# An antibody against a DUF86 domain-containing protein, substitution by substitution

The target is a bacterial DUF86 domain-containing protein: MKEDLIYVSHILTALADIKEFTVGMTKKDFLKSKMAEHAVVRNIEVIGEASKHLSSRFKEKHKDIPWKDMIKMRNKETHFYFGINYEIVWNVVKRDVPALGKKLKAIAEAGKK

The starting binder is an antibody Fv with heavy and light variable domains: VH: EVKLEESGGGLVQPGGSMKLSCAASGFPFSKFEMDWVRQSPEKGLEWVAEIKSKKDNYAIHYAESVKGRFTVSRDDSKSSVYLQMNSLRAEDTGIYYCSGVYFGYWGQGTLVTVSA VL: QVVLTQSPGIMSASPGEKVTITCSASSSVFFMYWFQQKPGTSPKLWIYSASNLASGVPARFRGSGSGTSYSLTISRMEAEDAATYYCQQDSEDYITFGGGTKLEIK

Computed backbone of the complex, before any changes:
């Protein structure tokens, strides 16, 4: 309840950081930067971990957010024998991060009342 | 290529002061928090201090063992982080590393020896 | 502050053996990192966020765990894996390291 907003704050910060670390990058730029790949994947893990800590009540109230996909976001990017697939990570950066950011900002603003 | 290089270590007497520097290159330094970590045979790796980026208002955190004696700072225009160490004790002896990008990169370290 | 206890402190393994190093936290942690360090060199980030291998880390390494219990596993020991391994937790207020595990090759 009060703690749910703390974890939403962690998720919003991680989303903002991913955007900041990749601003002005092409896919080619990202795939060549081990530093950027590390920074982005670390923040994807923050999103997943914080999502695990959200209460079931909070997740039921906001069913339009794909909570299961957020928790398992790292699984989309890993291969059992090859490690992380950074092309999939880039798709998360370009598609999922902006979409989720919009939805969570709206929830955080509404929750301030 | 990410590079971190510490400097400023040496021999100092107990109660003395010393300032360490870390020069960074090869990454957008101003966007990342920076940490100081020290190492001794007795304690292994020991986190010392962290200074956040401008986005996080340069927030600072210290290990309890150094709070009040050490001051971390940074200069984004020089891509550098600093550790001012005052009231030094024998227990502060060790190799001091700077680290960045969520501990993904470390310098080679600079030795600080606090001995009479 | 969270205390990290690594076990064992020192161990030896023959080439090809499975190795498991553990890190126990005094309270639940949000992030667990592992570092490899060889004598005369700086620590290297080895595993981040409990289970993600850092760049260049061989696939025989695996990290796992959650809450208060974490482990680093080598499926088949190789001579180059002999090193000291440190766990680290990262929280908003403070960072702590485990005492280290020295892994030797037989």
């Amino acid at each position: 309840m009060k703690e749910d907003l703390i974890y939403v704050s962690h998720i919003l910060t991680a989303l903002a950081d991913i955007k900041e670390f990749t601003v002005g990058m092409t896919k080619k730029d990202f795939l060549k930067s081990k530093m950027a790949e590390h920074a982005v994947v670390r923040n994807i893990e923050v999103i997943g971990e914080a999502s695990k800590h959200l209460s079931s009540r909070f997740k039921e109230k906001h069913k339009d957010i794909p909570w299961k996909d957020m928790i398992k976001m790292r699984n989309k990017e890993t291969h059992f024998y090859f490690g992380i697939n950074y092309e999939i990570v880039w798709n998360v950066v370009k598609r999922d991060v902006p979409a989720l950011g919009k939805k969570l900002k709206a929830i955080a603003e509404a929750g301030k009342k | 290529e990410v590079k971190l290089e510490e400097s400023g270590g040496g021999l100092v007497q107990p109660g003395g002061s010393m300032k360490l520097s870390c020069a960074a290159s090869g990454f957008p330094f101003s966007k990342f928090e920076m940490d100081w970590v020290r190492q001794s045979p007795e304690k292994g790796l020991e986190w010392v201090a962290e200074i956040k980026s401008k986005k996080d208002n340069y927030a600072i955190h210290y290990a309890e063992s150094v709070k009040g004696r050490f001051t971390v700072s940074r200069d984004d225009s020089k891509s550098s982080v600093y550790l001012q160490m005052n009231s030094l004790r024998a227990e502060d002896t060790g190799i001091y590393y700077c680290s960045g990008v969520y501990f993904g990169y470390w310098g080679q370290g600079t030795l600080v020896t606090v001995s009479a | 502050q969270v205390v990290l206890t690594q076990s064992p402190g020192i161990m030896s393994a023959s080439p090809g053996e499975k190795v498991t190093i553990t890190c126990s936290a005094s309270s639940s942690v949000f992030f667990m990192y592992w570092f490899q360090q060889k004598p005369g060199t700086s620590p290297k980030l080895w595993i981040y966020s409990a289970s993600n291998l850092a760049s260049g880390v061989p696939a025989r390494f695996r990290g796992s765990g959650s809450g208060t219990s974490y482990s680093l596993t080598i499926s088949r020991m190789e001579a180059e894996d002999a090193a000291t391994y440190y766990c680290q937790q990262d929280s908003e207020d403070y960072i702590t390291f485990g005492g280290g595990t020295k892994l030797e090759i037989k």

Residues are numbered sequentially along each chain, not by an antibody convention. All structures and binding outcomes here are computed, not measured.

The site is mostly helical. The heavy chain covers a hydrophobic patch formed by target Phe21, Met35 and Ala39, bordered by Asp17, Glu20, His38 and Asn43. The light chain meets target Arg42 and a stretch running from Glu45 and Val46 to Glu49, Ala50 and His53. Each variant is made from, and compared with, the best design so far.

## 1. CDR-H3, CDR-L2 and CDR-L3

Following heavy-chain Val101→Ile/Tyr102→Pro and light-chain Asn52→Gly/Ile95→Leu, the complex is predicted to be far less stable. No reliable pose emerges. Originally, heavy-chain Tyr102 lies against target Phe21, Ala39 and Arg42 and hydrogen-bonds to Asn43, while Val101 touches target Met35. Light-chain Asn52 hydrogen-bonds to target Glu45, and Ile95 has no steady contact. Proline lacks tyrosine's ring and hydroxyl, making it a suspect, but four simultaneous changes prevent a verdict.

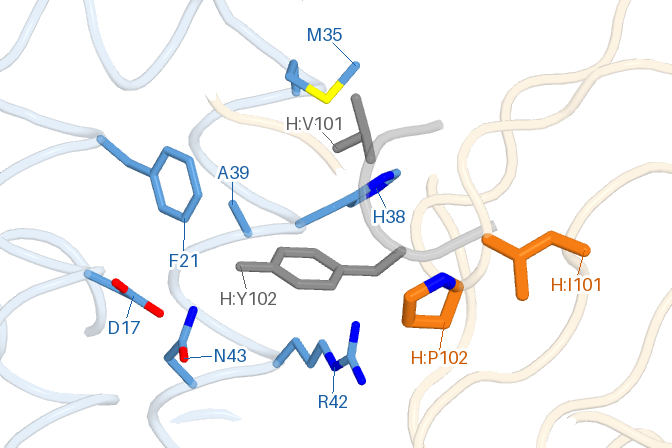
Heavy-chain Val101→Ile/Tyr102→Pro near target Phe21, Met35 and Arg42, with old side chains gray, new ones orange and target residues blue. Throughout, dashed lines are the polar contacts of just the one model drawn; the discussion ignores those that don't recur across predictions.

## 2. Heavy-chain position 32

Heavy-chain Phe32→Tyr brings a large decrease in predicted binding. This CDR-H1 phenylalanine rests on target Phe21, Met35 and Ala39, whereas the tyrosine variant cannot be placed with confidence. In this setting, the added hydroxyl may be hard to accommodate on a nonpolar patch.

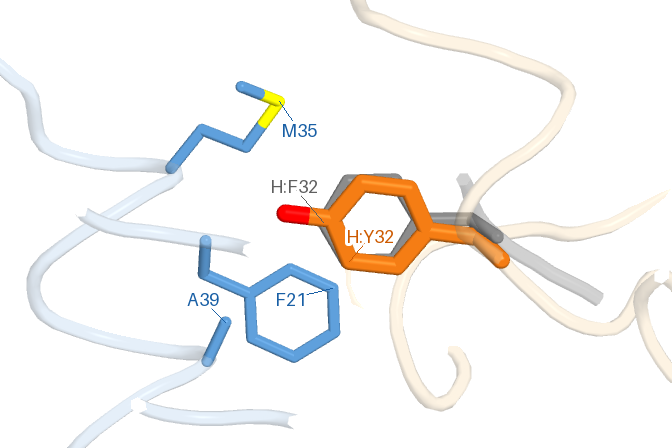
Heavy-chain Phe32→Tyr beside target Phe21, Met35 and Ala39.

## 3. Heavy-chain position 28

Heavy-chain Pro28→Asp is predicted to be strongly affinity-reducing. The proline touches target Met35, and its replacement leaves no dependable pose. Aspartate may both loosen CDR-H1 and bring charge to a hydrophobic contact.

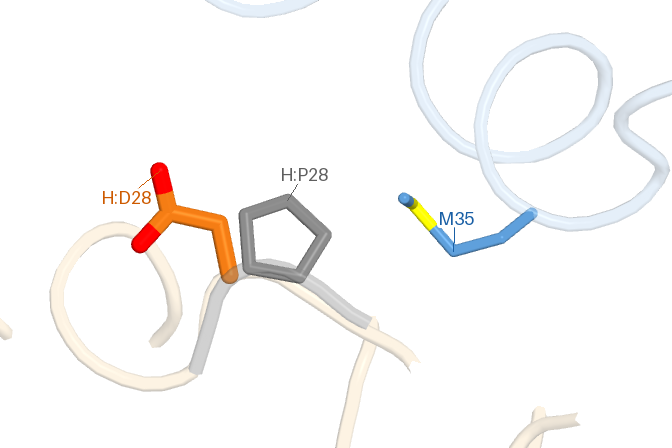
Heavy-chain Pro28→Asp beside target Met35.

## 4. CDR-H1 and CDR-L1

For heavy-chain Phe27→Asp and light-chain Phe31→Trp together, binding is expected to fall. Heavy-chain Asp27 still touches target Met35, and light-chain Trp31 adds target Glu49 to the existing Val46 contact. However, heavy-chain Pro28 and Phe32 lose target Met35, and Phe32 also loses Ala39. This thinner packing may outweigh new hydrogen bonds from CDR-H3, though neither substitution can be singled out.

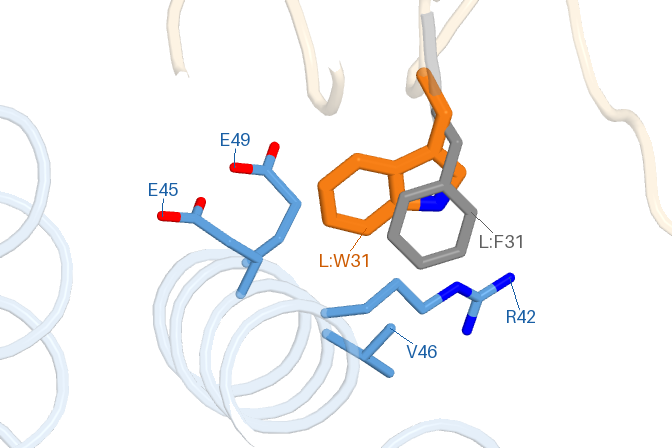
Light-chain Phe31→Trp beside target Glu45, Val46 and Glu49.

## 5. Light-chain position 30

Light-chain Phe30→Trp strengthens predicted binding. The indole keeps phenylalanine's contacts with target Glu49, Ala50 and His53 and also reaches Tyr7. A broader aromatic surface probably helps by covering more of the target. This variant becomes the best design so far.

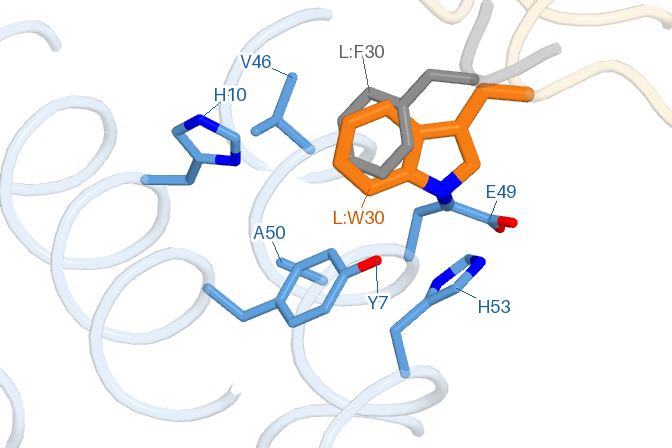
Light-chain Phe30→Trp among target Tyr7, Glu49, Ala50 and His53.

## 6. CDR-H1 and CDR-H2

With heavy-chain Phe32→Tyr/Asp56→Asn, the modelled complex is much less stable. Heavy-chain Asp56 has no steady contact to lose, but Phe32 covers the hydrophobic patch, and the new pose is unresolved. As in variant 2, the tyrosine seems poorly accommodated, even with light-chain Trp30 present.

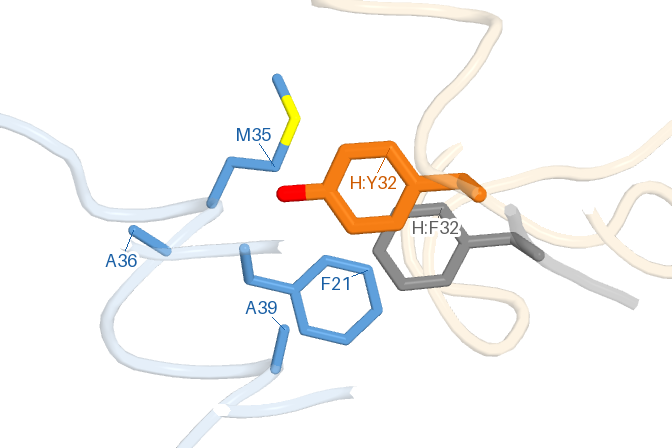
Heavy-chain Phe32→Tyr facing target Phe21, Met35, Ala36 and Ala39.

## 7. CDR-H3 and CDR-L1

Heavy-chain Tyr102→Pro with light-chain Trp30→Phe produces a steep decrease in predicted binding. No trustworthy pose remains. Restoring light-chain Phe30 makes this simply the starting design plus heavy-chain Pro102, so the proline alone is enough to unsettle that complex. Losing the tyrosine's packing and its bond to target Asn43 is a likely reason, perhaps alongside a distorted loop.

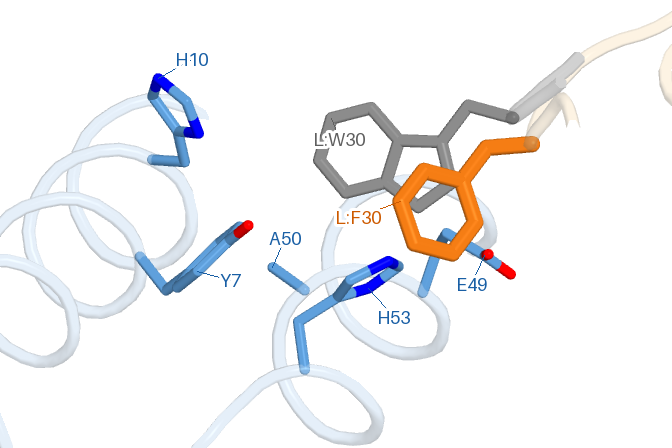
Light-chain Trp30→Phe, overlaid on the earlier design's pose, near target Tyr7, Glu49 and His53.

## 8. Four loops

Heavy-chain Phe27→Leu/Tyr102→Phe with light-chain Phe31→Lys/Asp90→Gly is computed to be strongly affinity-reducing. The binder finds no convincing placement. Heavy-chain Phe102 lacks the hydroxyl available for bonding to target Asn43, and light-chain Gly90 cannot keep aspartate's salt bridge with target Arg42. Aromatic rings also disappear from target Met35 and Val46, so the cost cannot be apportioned.

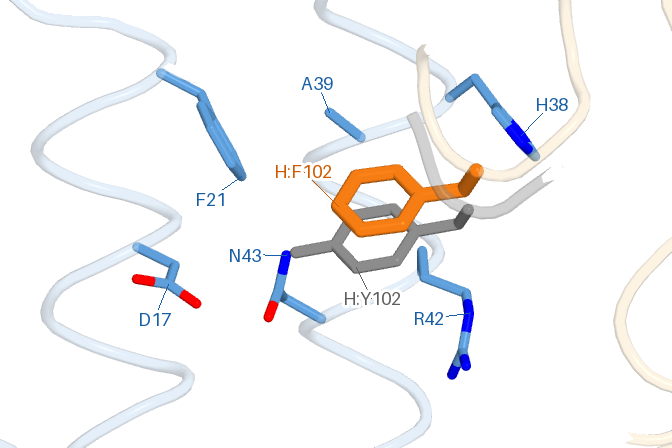
Heavy-chain Tyr102→Phe among target Phe21, Ala39, Arg42 and Asn43.

## 9. The three heavy-chain loops

For heavy-chain Phe27→Asp/Phe32→Tyr/Asp56→Asn/Gly104→Leu, binding is expected to rise. Leu104 packs against target His38, which glycine only grazes. Asn56 hydrogen-bonds to target Asp17, a partner that aspartate would tend to repel. Asp27 retains target Met35, and Tyr32 keeps all three of phenylalanine's contacts.

Tyr32 and Asn56 also appear in variant 6, so adding Asp27, Leu104 or both makes the difference. A side chain's value evidently depends on its surroundings. All four substitutions are carried forward.

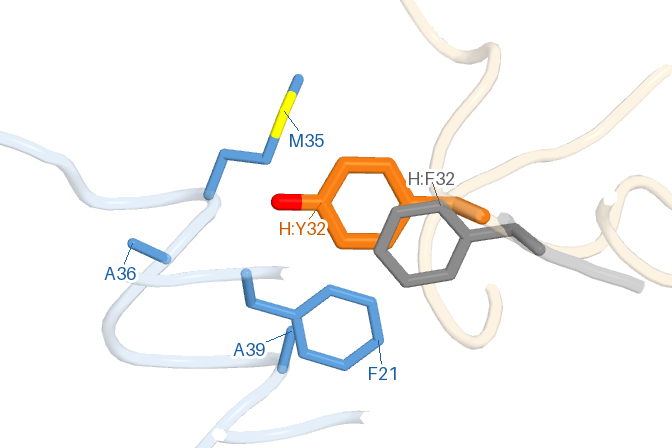
Heavy-chain Phe32→Tyr with target Phe21, Met35, Ala36 and Ala39.

## 10. Light-chain positions 33 and 50

Light-chain Tyr33→Glu/Ala50→Thr strengthens predicted binding. Neither new residue contacts the target steadily, and tyrosine's hydrogen bond to target Arg42 disappears, as does some heavy-chain packing. Meanwhile, light-chain Trp30 gains target His10 and a hydrogen bond to His53, and light-chain Phe31 gains target Glu49. The benefit may be indirect, through better seating of CDR-L1. Both substitutions join the best design so far.

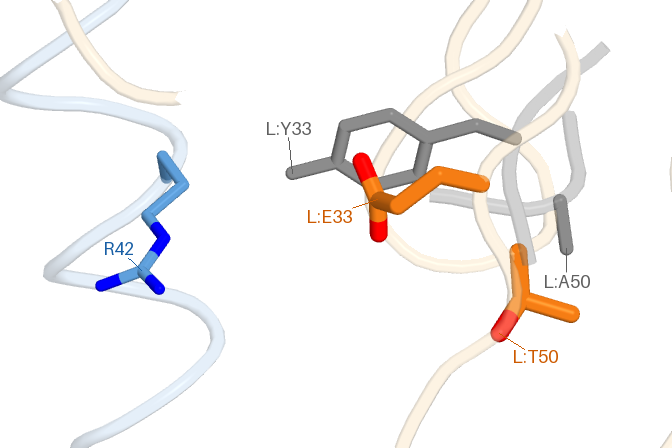
Light-chain Tyr33→Glu/Ala50→Thr, shown with target Arg42.

## 11. Heavy-chain 27 and light-chain 30

Following heavy-chain Asp27→Phe and light-chain Trp30→Phe, the complex is predicted to be less stable. Either residue at heavy-chain 27 touches target Met35. Light-chain Phe30, however, loses target His10 and has no indole NH to bond with His53. Together with variant 5, this points toward the missing tryptophan, although the two reversions are not separated.

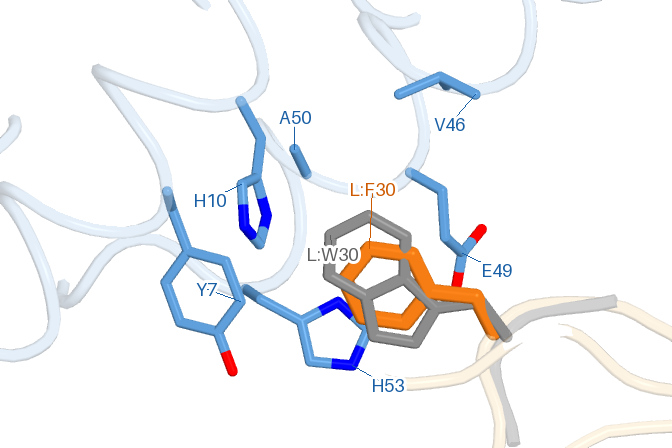
Light-chain Trp30→Phe beside target Tyr7, His10 and His53.

## 12. CDR-H1, two light-chain loops and framework

Heavy-chain Tyr32→Trp with light-chain Phe31→Tyr/Tyr48→Gly/Ser55→Asp gives a large decrease in predicted binding. Heavy-chain Trp32 loses target Phe21, and light-chain Gly48 gives up target His38 and Val41. Hydrogen bonds from light-chain Trp30 and Asn52 also vanish. Light-chain Tyr31 gains a hydrogen bond to target Arg42, and Asp55 a salt bridge with target Lys34, but these polar additions apparently cannot compensate.

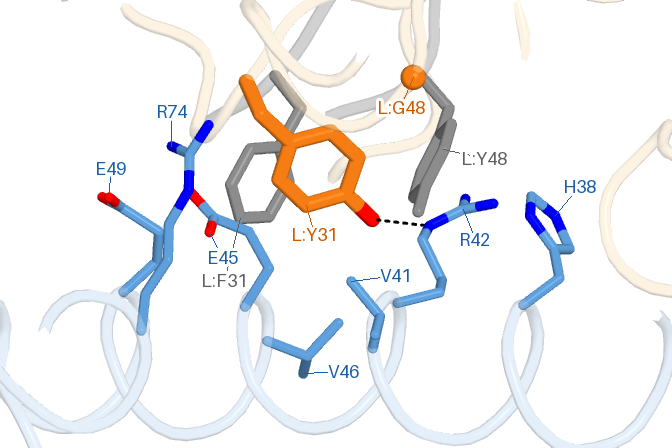
Light-chain Phe31→Tyr/Tyr48→Gly near target His38, Val41, Arg42 and Val46.

## 13. Heavy-chain position 27

Heavy-chain Asp27→Asn is predicted to be roughly affinity-neutral. Asparagine has no steady contact with target Met35, but heavy-chain Val2 and Phe29 now reach it. The negative charge therefore seems dispensable. With no clear gain, Asp27 stays.

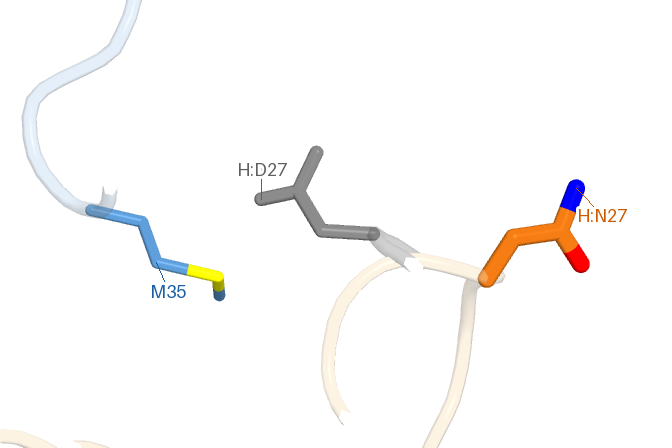
Heavy-chain Asp27→Asn beside target Met35.

## 14. Light-chain position 48

For light-chain Tyr48→Asn, binding is expected to fall. This framework tyrosine spans target His38 and Val41, while the shorter asparagine reaches only His38. The salt bridge between light-chain Asp90 and target Arg42 also disappears, suggesting that the ring helps position the wider interface.

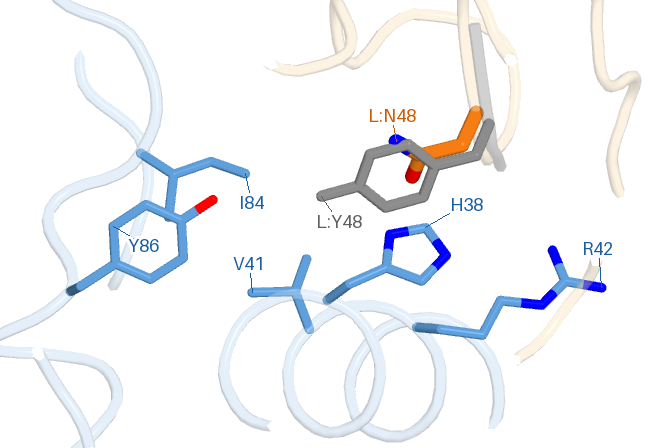
Light-chain Tyr48→Asn near target His38, Val41 and Arg42.

## 15. Heavy-chain 102 and light-chain 31

Heavy-chain Tyr102→Val with light-chain Phe31→Glu greatly weakens predicted binding. The pose becomes uncertain. Valine lacks tyrosine's reach and cannot make its side-chain bond to target Asn43. Glutamate replaces a ring lying against target Glu45, Val46 and Glu49, where like charges would probably repel. Either change could be responsible.

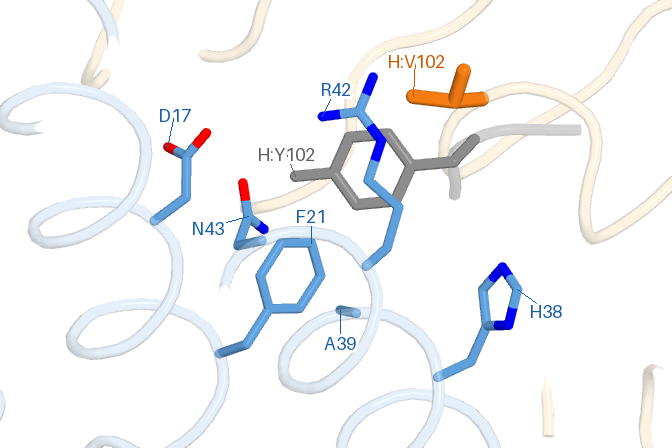
Heavy-chain Tyr102→Val, overlaid on the earlier design's pose, near target Phe21, Arg42 and Asn43.

## 16. Heavy-chain position 101

After heavy-chain Val101→Ile, the modelled complex is less stable. Isoleucine keeps valine's contact with target Met35 and adds Phe21, so the contacts do not explain the result. The extra bulk may crowd this part of CDR-H3.

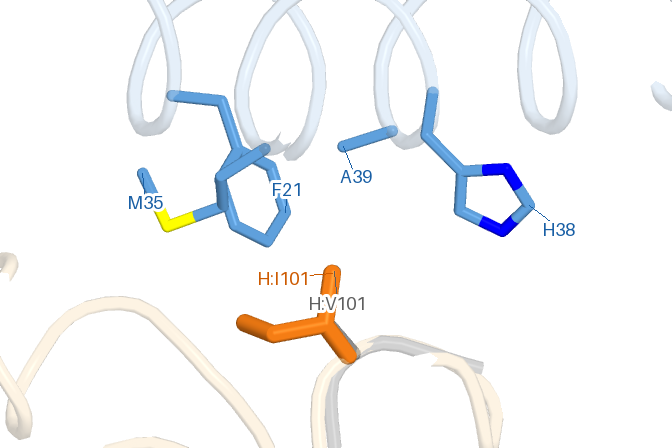
Heavy-chain Val101→Ile beside target Phe21 and Met35.

## 17. Light-chain position 31

Light-chain Phe31→Ile brings a decrease in predicted binding. Isoleucine keeps target Val46 but loses Glu45 and Glu49, and neighboring light-chain Trp30 loses its hydrogen bond to target His53. Hydrophobicity alone seems insufficient, and phenylalanine's flat ring may both span the surface and support the loop.

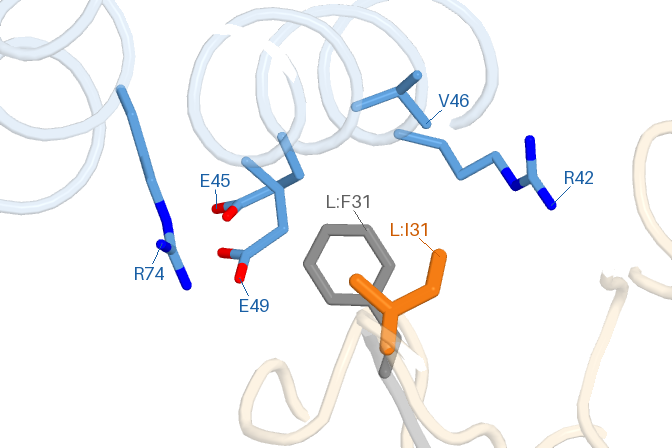
Light-chain Phe31→Ile beside target Glu45, Val46 and Glu49.

## The resulting design

The overall best is variant 10, carrying heavy-chain Phe27→Asp/Phe32→Tyr/Asp56→Asn/Gly104→Leu and light-chain Phe30→Trp/Tyr33→Glu/Ala50→Thr. It has a confidently modelled interface and is predicted to bind far better than the starting design.

Its sequence is: VH: EVKLEESGGGLVQPGGSMKLSCAASGDPFSKYEMDWVRQSPEKGLEWVAEIKSKKNNYAIHYAESVKGRFTVSRDDSKSSVYLQMNSLRAEDTGIYYCSGVYFLYWGQGTLVTVSA VL: QVVLTQSPGIMSASPGEKVTITCSASSSVWFMEWFQQKPGTSPKLWIYSTSNLASGVPARFRGSGSGTSYSLTISRMEAEDAATYYCQQDSEDYITFGGGTKLEIK

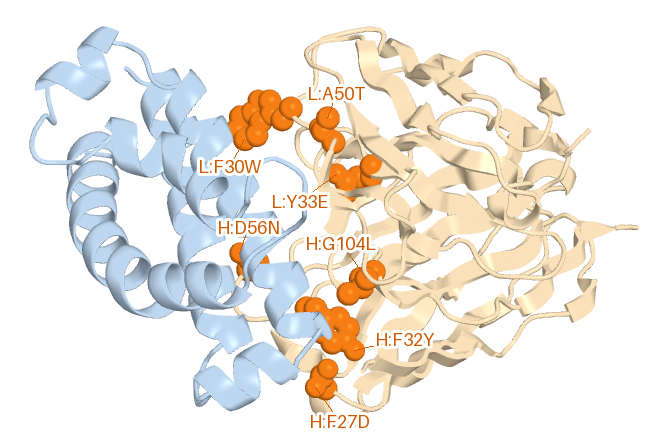
The whole final complex, with the target pale blue, the binder pale orange and side chains that differ from the start as orange spheres.

## What this target wants from a binder

On the heavy chain, the predictions favor Tyr102, packed against target Phe21, Ala39 and Arg42 and bonded to Asn43. Around target Met35, they favor Pro28, the compact Val101 and an aromatic residue at 32. Tyrosine suits position 32 only in designs that also carry Leu104 against target His38 and Asn56, which bonds to target Asp17. Position 27 accepts aspartate or asparagine about equally.

On the light chain, they favor aromatic coverage: Trp30 from target Tyr7 to His53, Phe31 across target Glu45, Val46 and Glu49, and Tyr48 on target His38 and Val41. Light-chain Asp90 and Asn52 supply polar partners for target Arg42 and Glu45, though neither is varied alone. Glu33 and Thr50 help as a pair, apparently indirectly.

The predictions disfavor proline at heavy-chain 102, aspartate at heavy-chain 28, isoleucine at heavy-chain 101, and smaller nonaromatic side chains at light-chain 31 or 48. New contacts are no guarantee of better predicted binding, especially when they come at the expense of existing aromatic packing.